A tryptophan sits on one strand of this phage protein, offering a broad, flat ring with acidic residues nearby. The binder is an 80-residue minibinder whose two helices lie across that surface.

Target sequence: MFISSGSGLIRVEFKNDIFLIQGDDIIKMSYDEIKKICHTLESRGKVNAVIDIGDLWVTLYEVSEGFNIEDENNILAIDKRTDLLDVLKAYEQSNGGRKAVLIYQKPHSCGTASIISNIEGEADTYMCVLKAGGDRHPDFVSIRQNGEEISLSKSEAEAMIKYLTTVTPSMKG

Starting binder: MLSPSEQERRARHRAIREGEAAFLQRFMAQLRAEIADLERQLEQAPNDRKLLVQLARAKQDYDLAEKKYQFTLRKLAELG

Predicted complex (target, then binder):
């Protein structure tokens, strides 16, 4: 499978992970990372943004359908956001379903956690903290699912933790 | 000593990273202006939830852009 990168091509390989290859540049993405990136690409729309997901940087441009993916030593320019969505679809078809895992990634500055369902067709839930910085304004927790988002204050997040702790033992899986 | 394929890779990296550095400077300036405007609005409406969330998001976006900019400058320096 190949995706467009300017006048060149990026070769896509599926092993345990997803590999994007252009010459000597190799970027490895876990299933969780590509899902988070694709979810962000869909939910943000066409805006300027810088996003860190796992060990990857993603740079989005308001005036372009293209974006960049970068790890510590490699950088790739991808011409179309939809090409990465197609890579995700192809990986899922070749690899079958993935089991749900509660993933709590250690953040660089504003960590992103995801909950990936082991039930096919269920939406994934993504959470991150929005840091206001300084001492004048509060932080929020953003929770996203299917392109919808809610934002919780610290006290609302604390109340949600208490409620969920109380009810989860009696919930069916 | 660099092989021809490594020279091409470094040239590609330099081109992409120079474009990103210029973009990130512009994006950070845009975010600084947005943050200043939101802070002015919050002086008139200090408990407006929508403004507070917008401010937190803009500041998070700025922090990430600044970290990426410093990372990009470091990578450009490594290319020489």
């Amino acid at each position: 499978m190949f995706i467009s990168s300017g006048s060149g091509l990026i070769r896509v390989e599926f092993k345990n992970d997803i590999f994007l290859i252009q010459g000597d540049d190799i970027i490895k993405m876990s299933y969780d990372e590509i899902k988070k990136i694709c979810h962000t690409l869909e939910s943000r729309g066409k805006v300027n943004a810088v996003i860190d997901i796992g060990d990857l940087w993603v740079t989005l441009y308001e005036v372009s359908e293209g974006f960049n993916i970068e790890d510590e030593n490699n950088i790739l320019a991808i011409d179309k956001r939809t090409d990465l969505l197609d890579v995700l679809k192809a990986y899922e078809q070749s690899n079958g379903g993935r089991k749900a895992v509660l993933i709590y990634q250690k953040p660089h500055s504003c960590g992103t956690a995801s909950i990936i369902s082991n039930i096919e067709g269920e939406a994934d839930t993504y959470m991150c903290v929005l840091k206001a910085g300084g001492d004048r304004h509060p932080d929020f927790v953003s929770i996203r699912q299917n392109g919808e988002e809610i934002s919780l204050s610290k006290s609302e997040a604390e109340a949600m933790i208490k409620y969920l702790t109380t009810v989860t033992p009696s919930m069916k899986g | 000593m660099l092989s021809p394929s490594e020279q091409e890779r470094r040239a590609r990296h330099r081109a992409i990273r120079e474009g990103e550095a210029a973009f990130l400077q512009r994006f950070m300036a845009q975010l600084r202006a947005e943050i200043a405007d939101l802070e002015r609005q919050l002086e008139q409406a200090p408990n407006d939830r929508k403004l507070l969330v917008q401010l937190a998001r803009a500041k998070q976006d700025y922090d990430l852009a600044e970290k990426k900019y410093q990372f990009t400058l470091r990578k450009l320096a490594e290319l020489g």

Every structure here is a model, and every verdict on binding is computed from it, not measured. Each step is compared with the parent sequence, the best design so far. Replaced residues always belong to the binder, and the partners they touch belong to the target.

## Step 1: Positions 12 and 45

Q: Arg12 rests against Gln22 and forms a salt bridge with Asp25, while Ala45, in the loop, has no lasting partner. What do R12K and A45R do?

A: Predicted affinity increases, and both are carried forward. Lys12 keeps the salt bridge, touches Ser7 and hydrogen-bonds to Gln22 and the Ile75 backbone. Arg45 finds no partner, so the lysine is the likelier contributor.

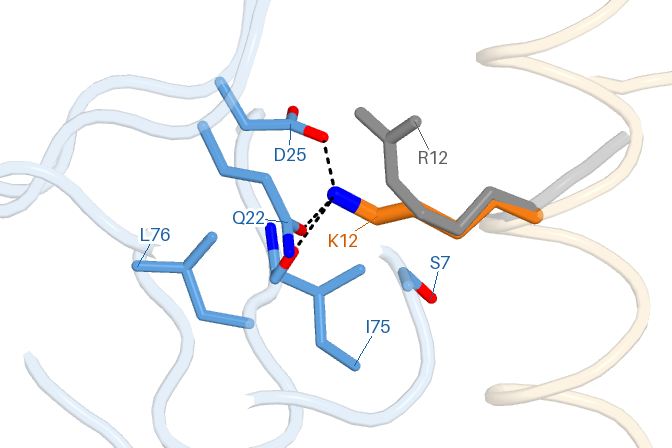
R12K near Ser7, Gln22, Asp25 and Ile75, with the old side chain gray, the new one orange and target residues blue. In every panel, a dashed line is a polar contact in that particular model; some don't hold up in repeat predictions, and the text doesn't count them.

## Step 2: Four positive charges

Q: Arg9 pairs with Asp25, Arg49 with Glu156, Lys68 with Glu70 and Arg74 with Glu72. What happens with R9M, R49F, K68E and R74E?

A: Predicted binding is far weaker, and the model cannot place the binder reliably. Removing positive charges and adding negative ones probably clashes with this acidic surface.

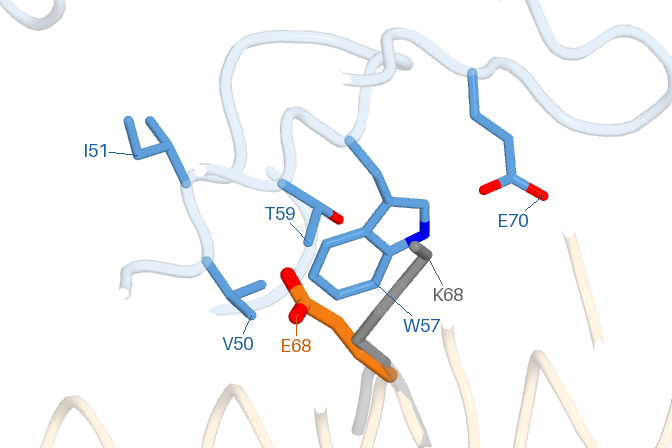
K68E, laid onto the earlier pose, near Val50, Trp57, Thr59 and Glu70.

## Step 3: Positions 39 and 49

Q: Glu39 grazes His137, and Arg49 bonds to Glu156 and the Ser151 backbone. How do E39D and R49E fare?

A: Predicted affinity is about unchanged, and the parent stays. Asp39 still grazes His137. Glu49 lies against Phe140, close to the like charge of Glu156, so the original salt bridge appears dispensable.

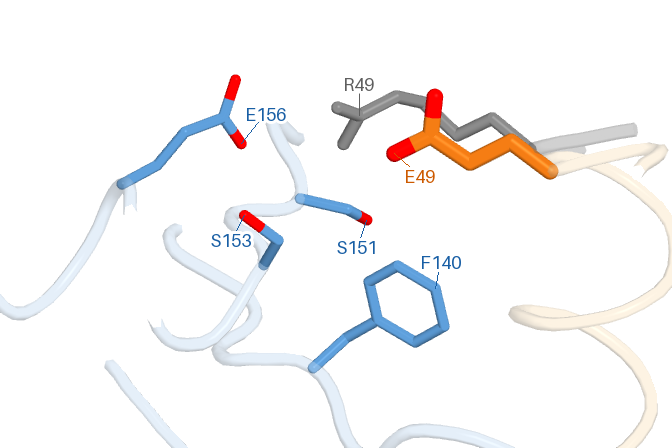
R49E near Phe140, Ser151 and Glu156.

## Step 4: Positions 24, 56, 64 and 74

Q: Leu24 brushes Val50, Ala56 nestles against Leu130, Ala132 and Phe140, Leu64 touches Val50, Asp52 and Ser109, and Arg74 pairs with Glu72. What follows from L24Q, A56I, L64E and R74M?

A: The set is predicted to destabilize the complex severely, leaving no dependable pose. Isoleucine may crowd the alanine's niche, and Glu64 could be repelled by Asp52.

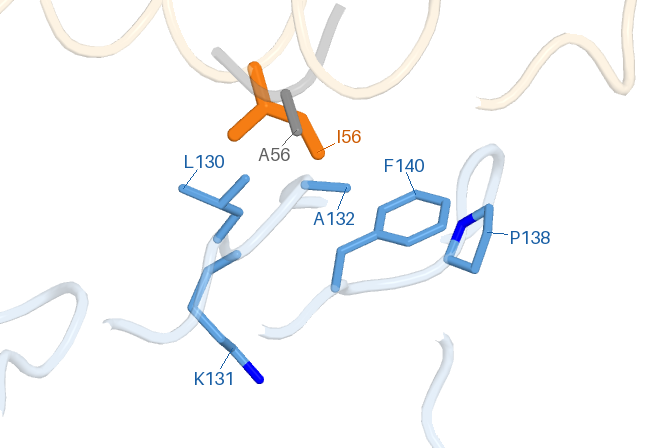
A56I near Leu130, Ala132 and Phe140.

## Step 5: Positions 17 and 23

Q: Arg17 pairs with Glu70 and leans on Ile75, while Phe23 covers Asn48, Thr59 and Tyr61. What about R17V and F23S?

A: The modelled interaction gets much weaker. Val17 has no regular contact and Ser23 only skims Ser7. The binder shifts, and its Arg9 loses Asp25, suggesting that the longer side chains help seat the first helix.

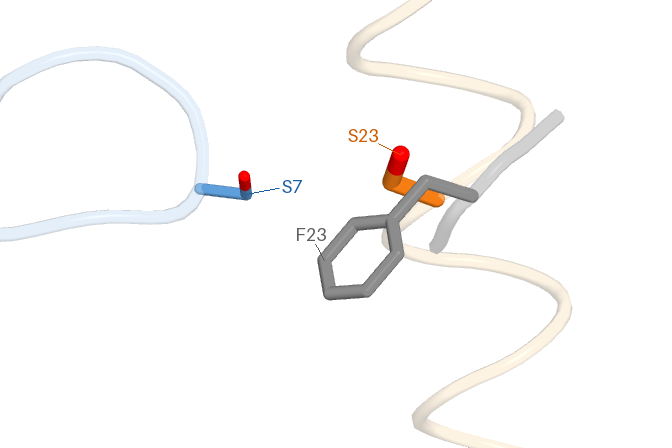
F23S near Ser7, with the old binder laid onto the new pose.

## Step 6: Positions 12, 16, 71 and 75

Q: Lys12 pairs with Asp25, Ile16 touches Ile75, Phe71 lies on Trp57, Glu70 and Glu72, and Lys75 bonds to Glu72 and Asn73. What do K12V, I16R, F71S and K75L bring?

A: This variant comes out far behind in the prediction. Arg16 adds a hydrogen bond to the Ile75 backbone, but Val12, Ser71 and Leu75 make little or no contact. The lost salt bridges and ring packing probably outweigh that gain.

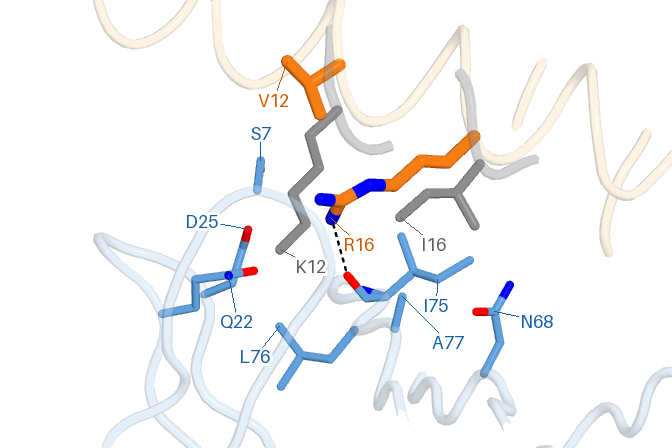
I16R and K12V near Gln22, Asp25 and Ile75.

## Step 7: Positions 17, 20 and 64

Q: Arg17 pairs with Glu70, Glu20 hydrogen-bonds to Thr59 and Asn68, and Leu64 sits against Val50, Asp52 and Ser109. How does the binder take R17Y, E20S and L64F?

A: Predicted affinity decreases sharply. Tyr17 keeps only Ile75, Ser20 seems too short for the glutamate's bonds, and Phe64 trades the leucine's neighbours for Cys110. Any of these could contribute.

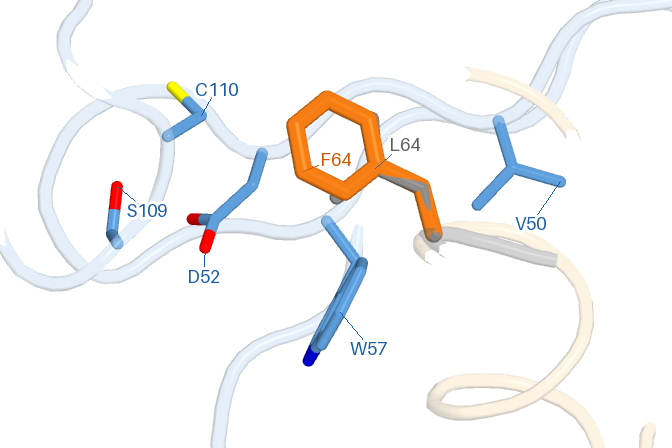
L64F near Val50, Asp52 and Cys110.

## Step 8: Two leucines

Q: Leu55 touches His137, and Leu64 still sits by Val50. What is the effect of L55F and L64F?

A: Binding is predicted to be much weaker. Phe55 reaches Ala132 and His137, and Phe64 meets Val50 and Cys110. The contacts offer no clear explanation, though both Phe64 variants lose the bond from the binder's Gln60 to the target's Lys131 backbone.

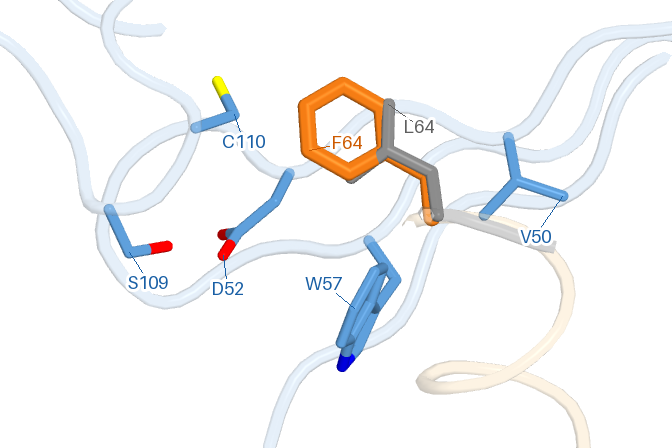
L64F near Val50, Trp57 and Cys110.

## Step 9: Positions 17, 27 and 71

Q: Arg17 pairs with Glu70, Phe27 covers Asn48, Ala49 and Val50, and Phe71 lies on Trp57, Glu70 and Glu72. Where do R17Y, F27W and F71R lead?

A: The trio is predicted to stabilize the complex and joins the parent sequence. Tyr17 now hydrogen-bonds to Glu70, and Trp27 covers Asn48 and Ala49. Arg71 keeps the Trp57 contact while bonding to Glu70 and the backbone of Asp71 and Glu72. Arginine plausibly suits a ring beside acids, though it shares the credit.

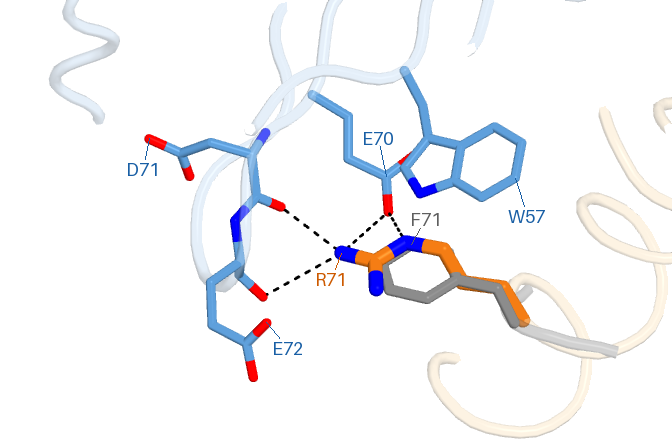
F71R near Trp57, Glu70, Asp71 and Glu72.

## Step 10: Positions 23, 52, 57 and 72

Q: Phe23 touches Asn48, Thr59 and Tyr61, Leu52 touches Pro138 and Phe140, Arg57 pairs with Glu149, and Thr72 has no partner. What comes of F23M, L52A, R57I and T72V?

A: The modelled interaction gets stronger, and all four are kept. Met23 retains Asn48 and Tyr61, Ala52 retains Phe140, and Val72 remains out of contact. Ile57 settles against Leu130, a nonpolar match that may help. The binder's Lys68 also regains a hydrogen bond to the target's Thr59.

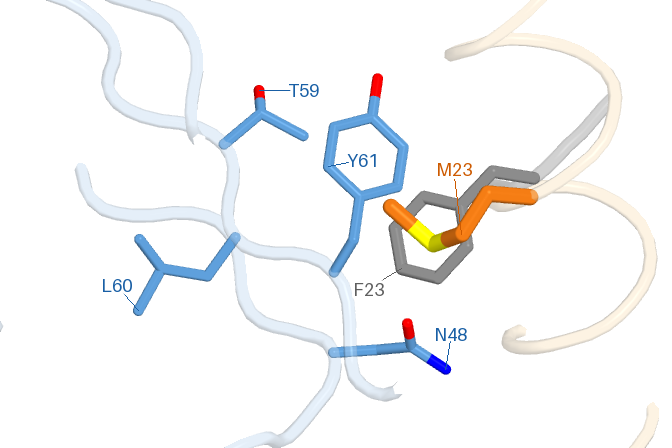
F23M near Asn48, Thr59 and Tyr61.

## Step 11: Positions 12, 24 and 61

Q: Lys12 meets Ser7, Gln22 and Asp25, while Leu24 grazes Val50 and Asp61 grazes Arg44. How do K12R, L24V and D61H compare?

A: They fall well behind in the prediction. Arg12 keeps Asp25 but loses Ser7, Val24 touches Tyr61, and His61 has no partner. The binder's Glu20 swaps the target's Thr59 for Tyr61, possibly a poorer arrangement.

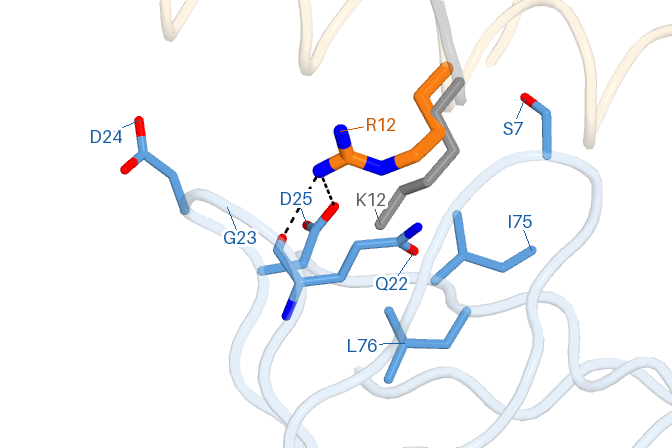
K12R near Ser7, Gln22 and Asp25.

## Step 12: Positions 20, 42 and 68

Q: Glu20 bonds to Thr59 and Asn68, Leu42 touches His137, and Lys68 lies across Val50 and Trp57 while bonding to Thr59 and Glu70. What do E20D, L42I and K68I change?

A: A large decrease in affinity is predicted. Asp20 bonds to Tyr61 in place of Thr59, and Ile42 loses His137. Ile68 preserves the packing but cannot make the lysine's polar bonds, a likely cost.

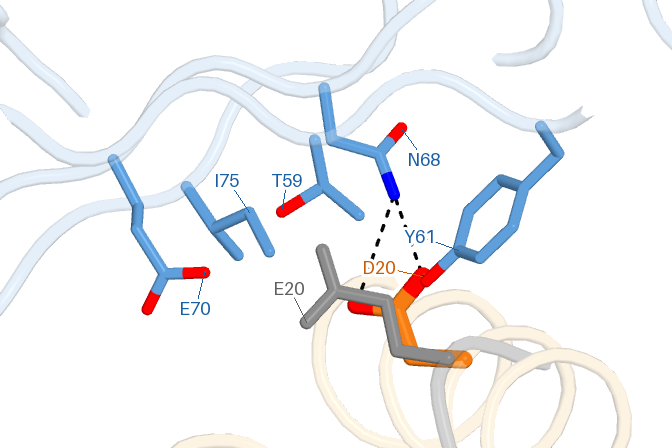
E20D near Thr59, Tyr61, Asn68 and Glu70.

## Step 13: Positions 12, 23, 27 and 71

Q: Lys12 meets Ser7, Gln22 and Asp25, Met23 and Trp27 flank Asn48, and Arg71 spans Trp57, Glu70 and Glu72. What about K12R, M23F, W27Y and R71H?

A: Predicted binding is weaker. Phe23 adds Thr59 and Tyr27 bonds to the Asn48 backbone, but Arg12 loses Ser7 and His71 holds only Glu70. Giving up Trp57 and the salt bridges at position 71 may explain the drop.

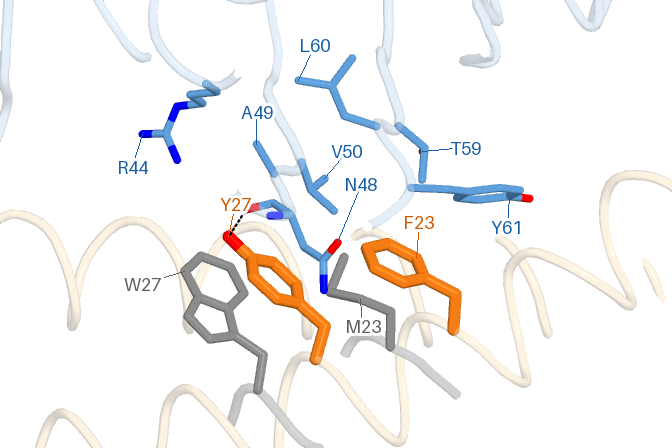
M23F and W27Y near Asn48, Ala49, Thr59 and Tyr61.

## Step 14: Positions 12, 13, 57 and 68

Q: Lys12 and His13 both bond to Asp25, Ile57 touches Leu130, and Lys68 bonds to Thr59 and Glu70. What results from K12R, H13R, I57S and K68H?

A: These are predicted to destabilize the complex greatly. Arg12 and Arg13 both pair with Asp25, perhaps crowding the binder's Arg9, which loses its bonds to the target's Asn73 and Asn74. Ser57 hardly reaches Leu130, and His68 trades the lysine's bonds for one to Asp52.

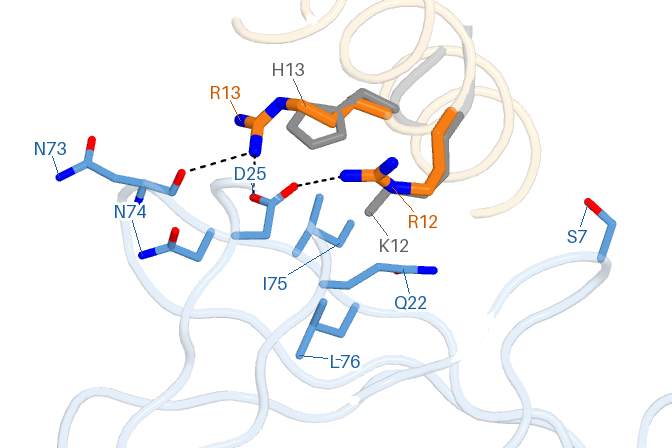
H13R and K12R near Gln22, Asp25, Asn73 and Ile75.

## Step 15: Two aromatic rings

Q: Tyr17 bonds to Glu70 and leans on Ile75, while Trp27 covers Asn48 and Ala49. How do Y17H and W27N fare?

A: Predicted affinity decreases. His17 only brushes the tyrosine's partners, and Asn27 keeps just Asn48. The smaller side chains probably cover too little surface.

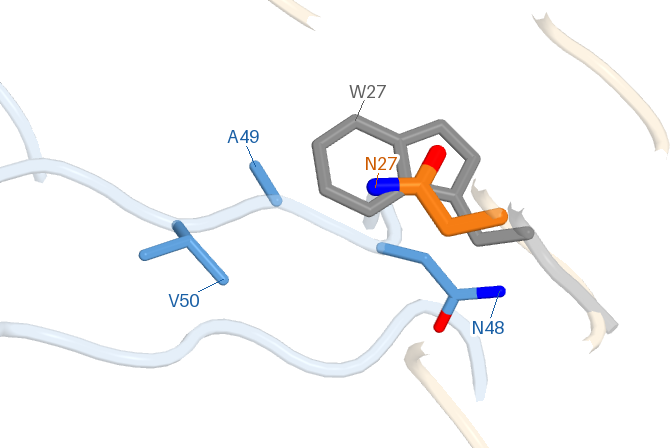
W27N near Asn48, Ala49 and Val50.

## Step 16: Positions 20, 27, 42 and 59

Q: Glu20 bonds to Thr59 and Asn68, Trp27 covers Asn48 and Ala49, Leu42 touches His137, and Lys59 bonds to the Ala132 backbone. What do E20Y, W27A, L42S and K59L do?

A: The modelled interaction gets far weaker. Ala27 and Ser42 make little or no contact, and Leu59 touches Ala132 and His137 without the hydrogen bond. Tyr20 bonds to Thr59 and Glu70, apparently displacing the binder's Lys68 from both.

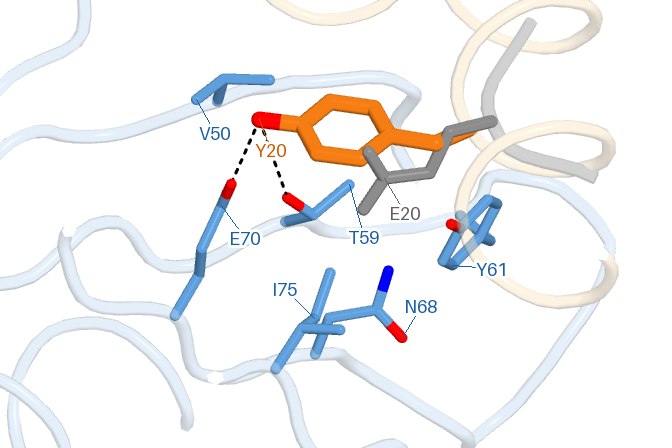
E20Y near Val50, Thr59, Glu70 and Ile75.

## What the target wants

The best design comes from step 10 and carries R12K, R17Y, F23M, F27W, A45R, L52A, R57I, F71R and T72V. Its predicted binding is far stronger than the starting binder's, with a confidently modelled interface.

Final binder: MLSPSEQERRAKHRAIYEGEAAMLQRWMAQLRAEIADLERQLEQRPNDRKLAVQLAIAKQDYDLAEKKYQRVLRKLAELG

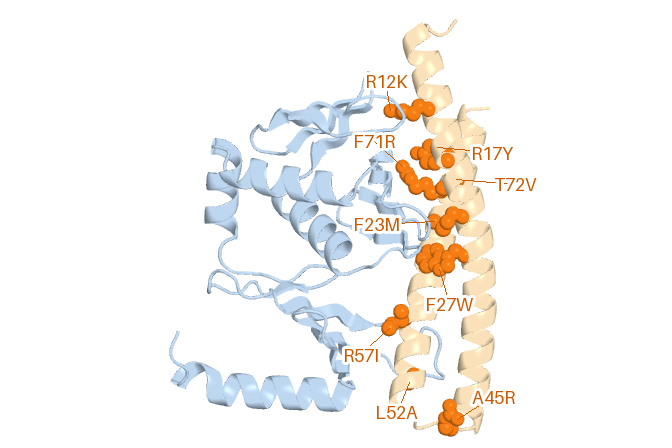
The final complex, target pale blue and binder pale orange, with changed side chains as orange spheres.

Because replacements came in groups, the preferences at each position are inferences. The predictions favor long, positive side chains facing the target's acids: binder Arg9 and Lys12 at Asp25, and binder Lys68 and Arg71 across Trp57 toward Glu70. The binder's Arg49 appears more negotiable.

On the first helix, they favor Tyr17 against the target's Glu70 and Ile75, Glu20 reaching Thr59 and Asn68, and a sizeable nonpolar residue at 23 and a large ring at 27 around Asn48. On the second, they favor Ala52, Ala56 and Ile57 along the target's Phe140 and Leu130, with Leu64 against Val50.

They argue against stripping positive charge from the Asp25 and Glu70 regions, putting very small side chains at 23 or 27, enlarging Leu64, or replacing Glu20 or Lys68.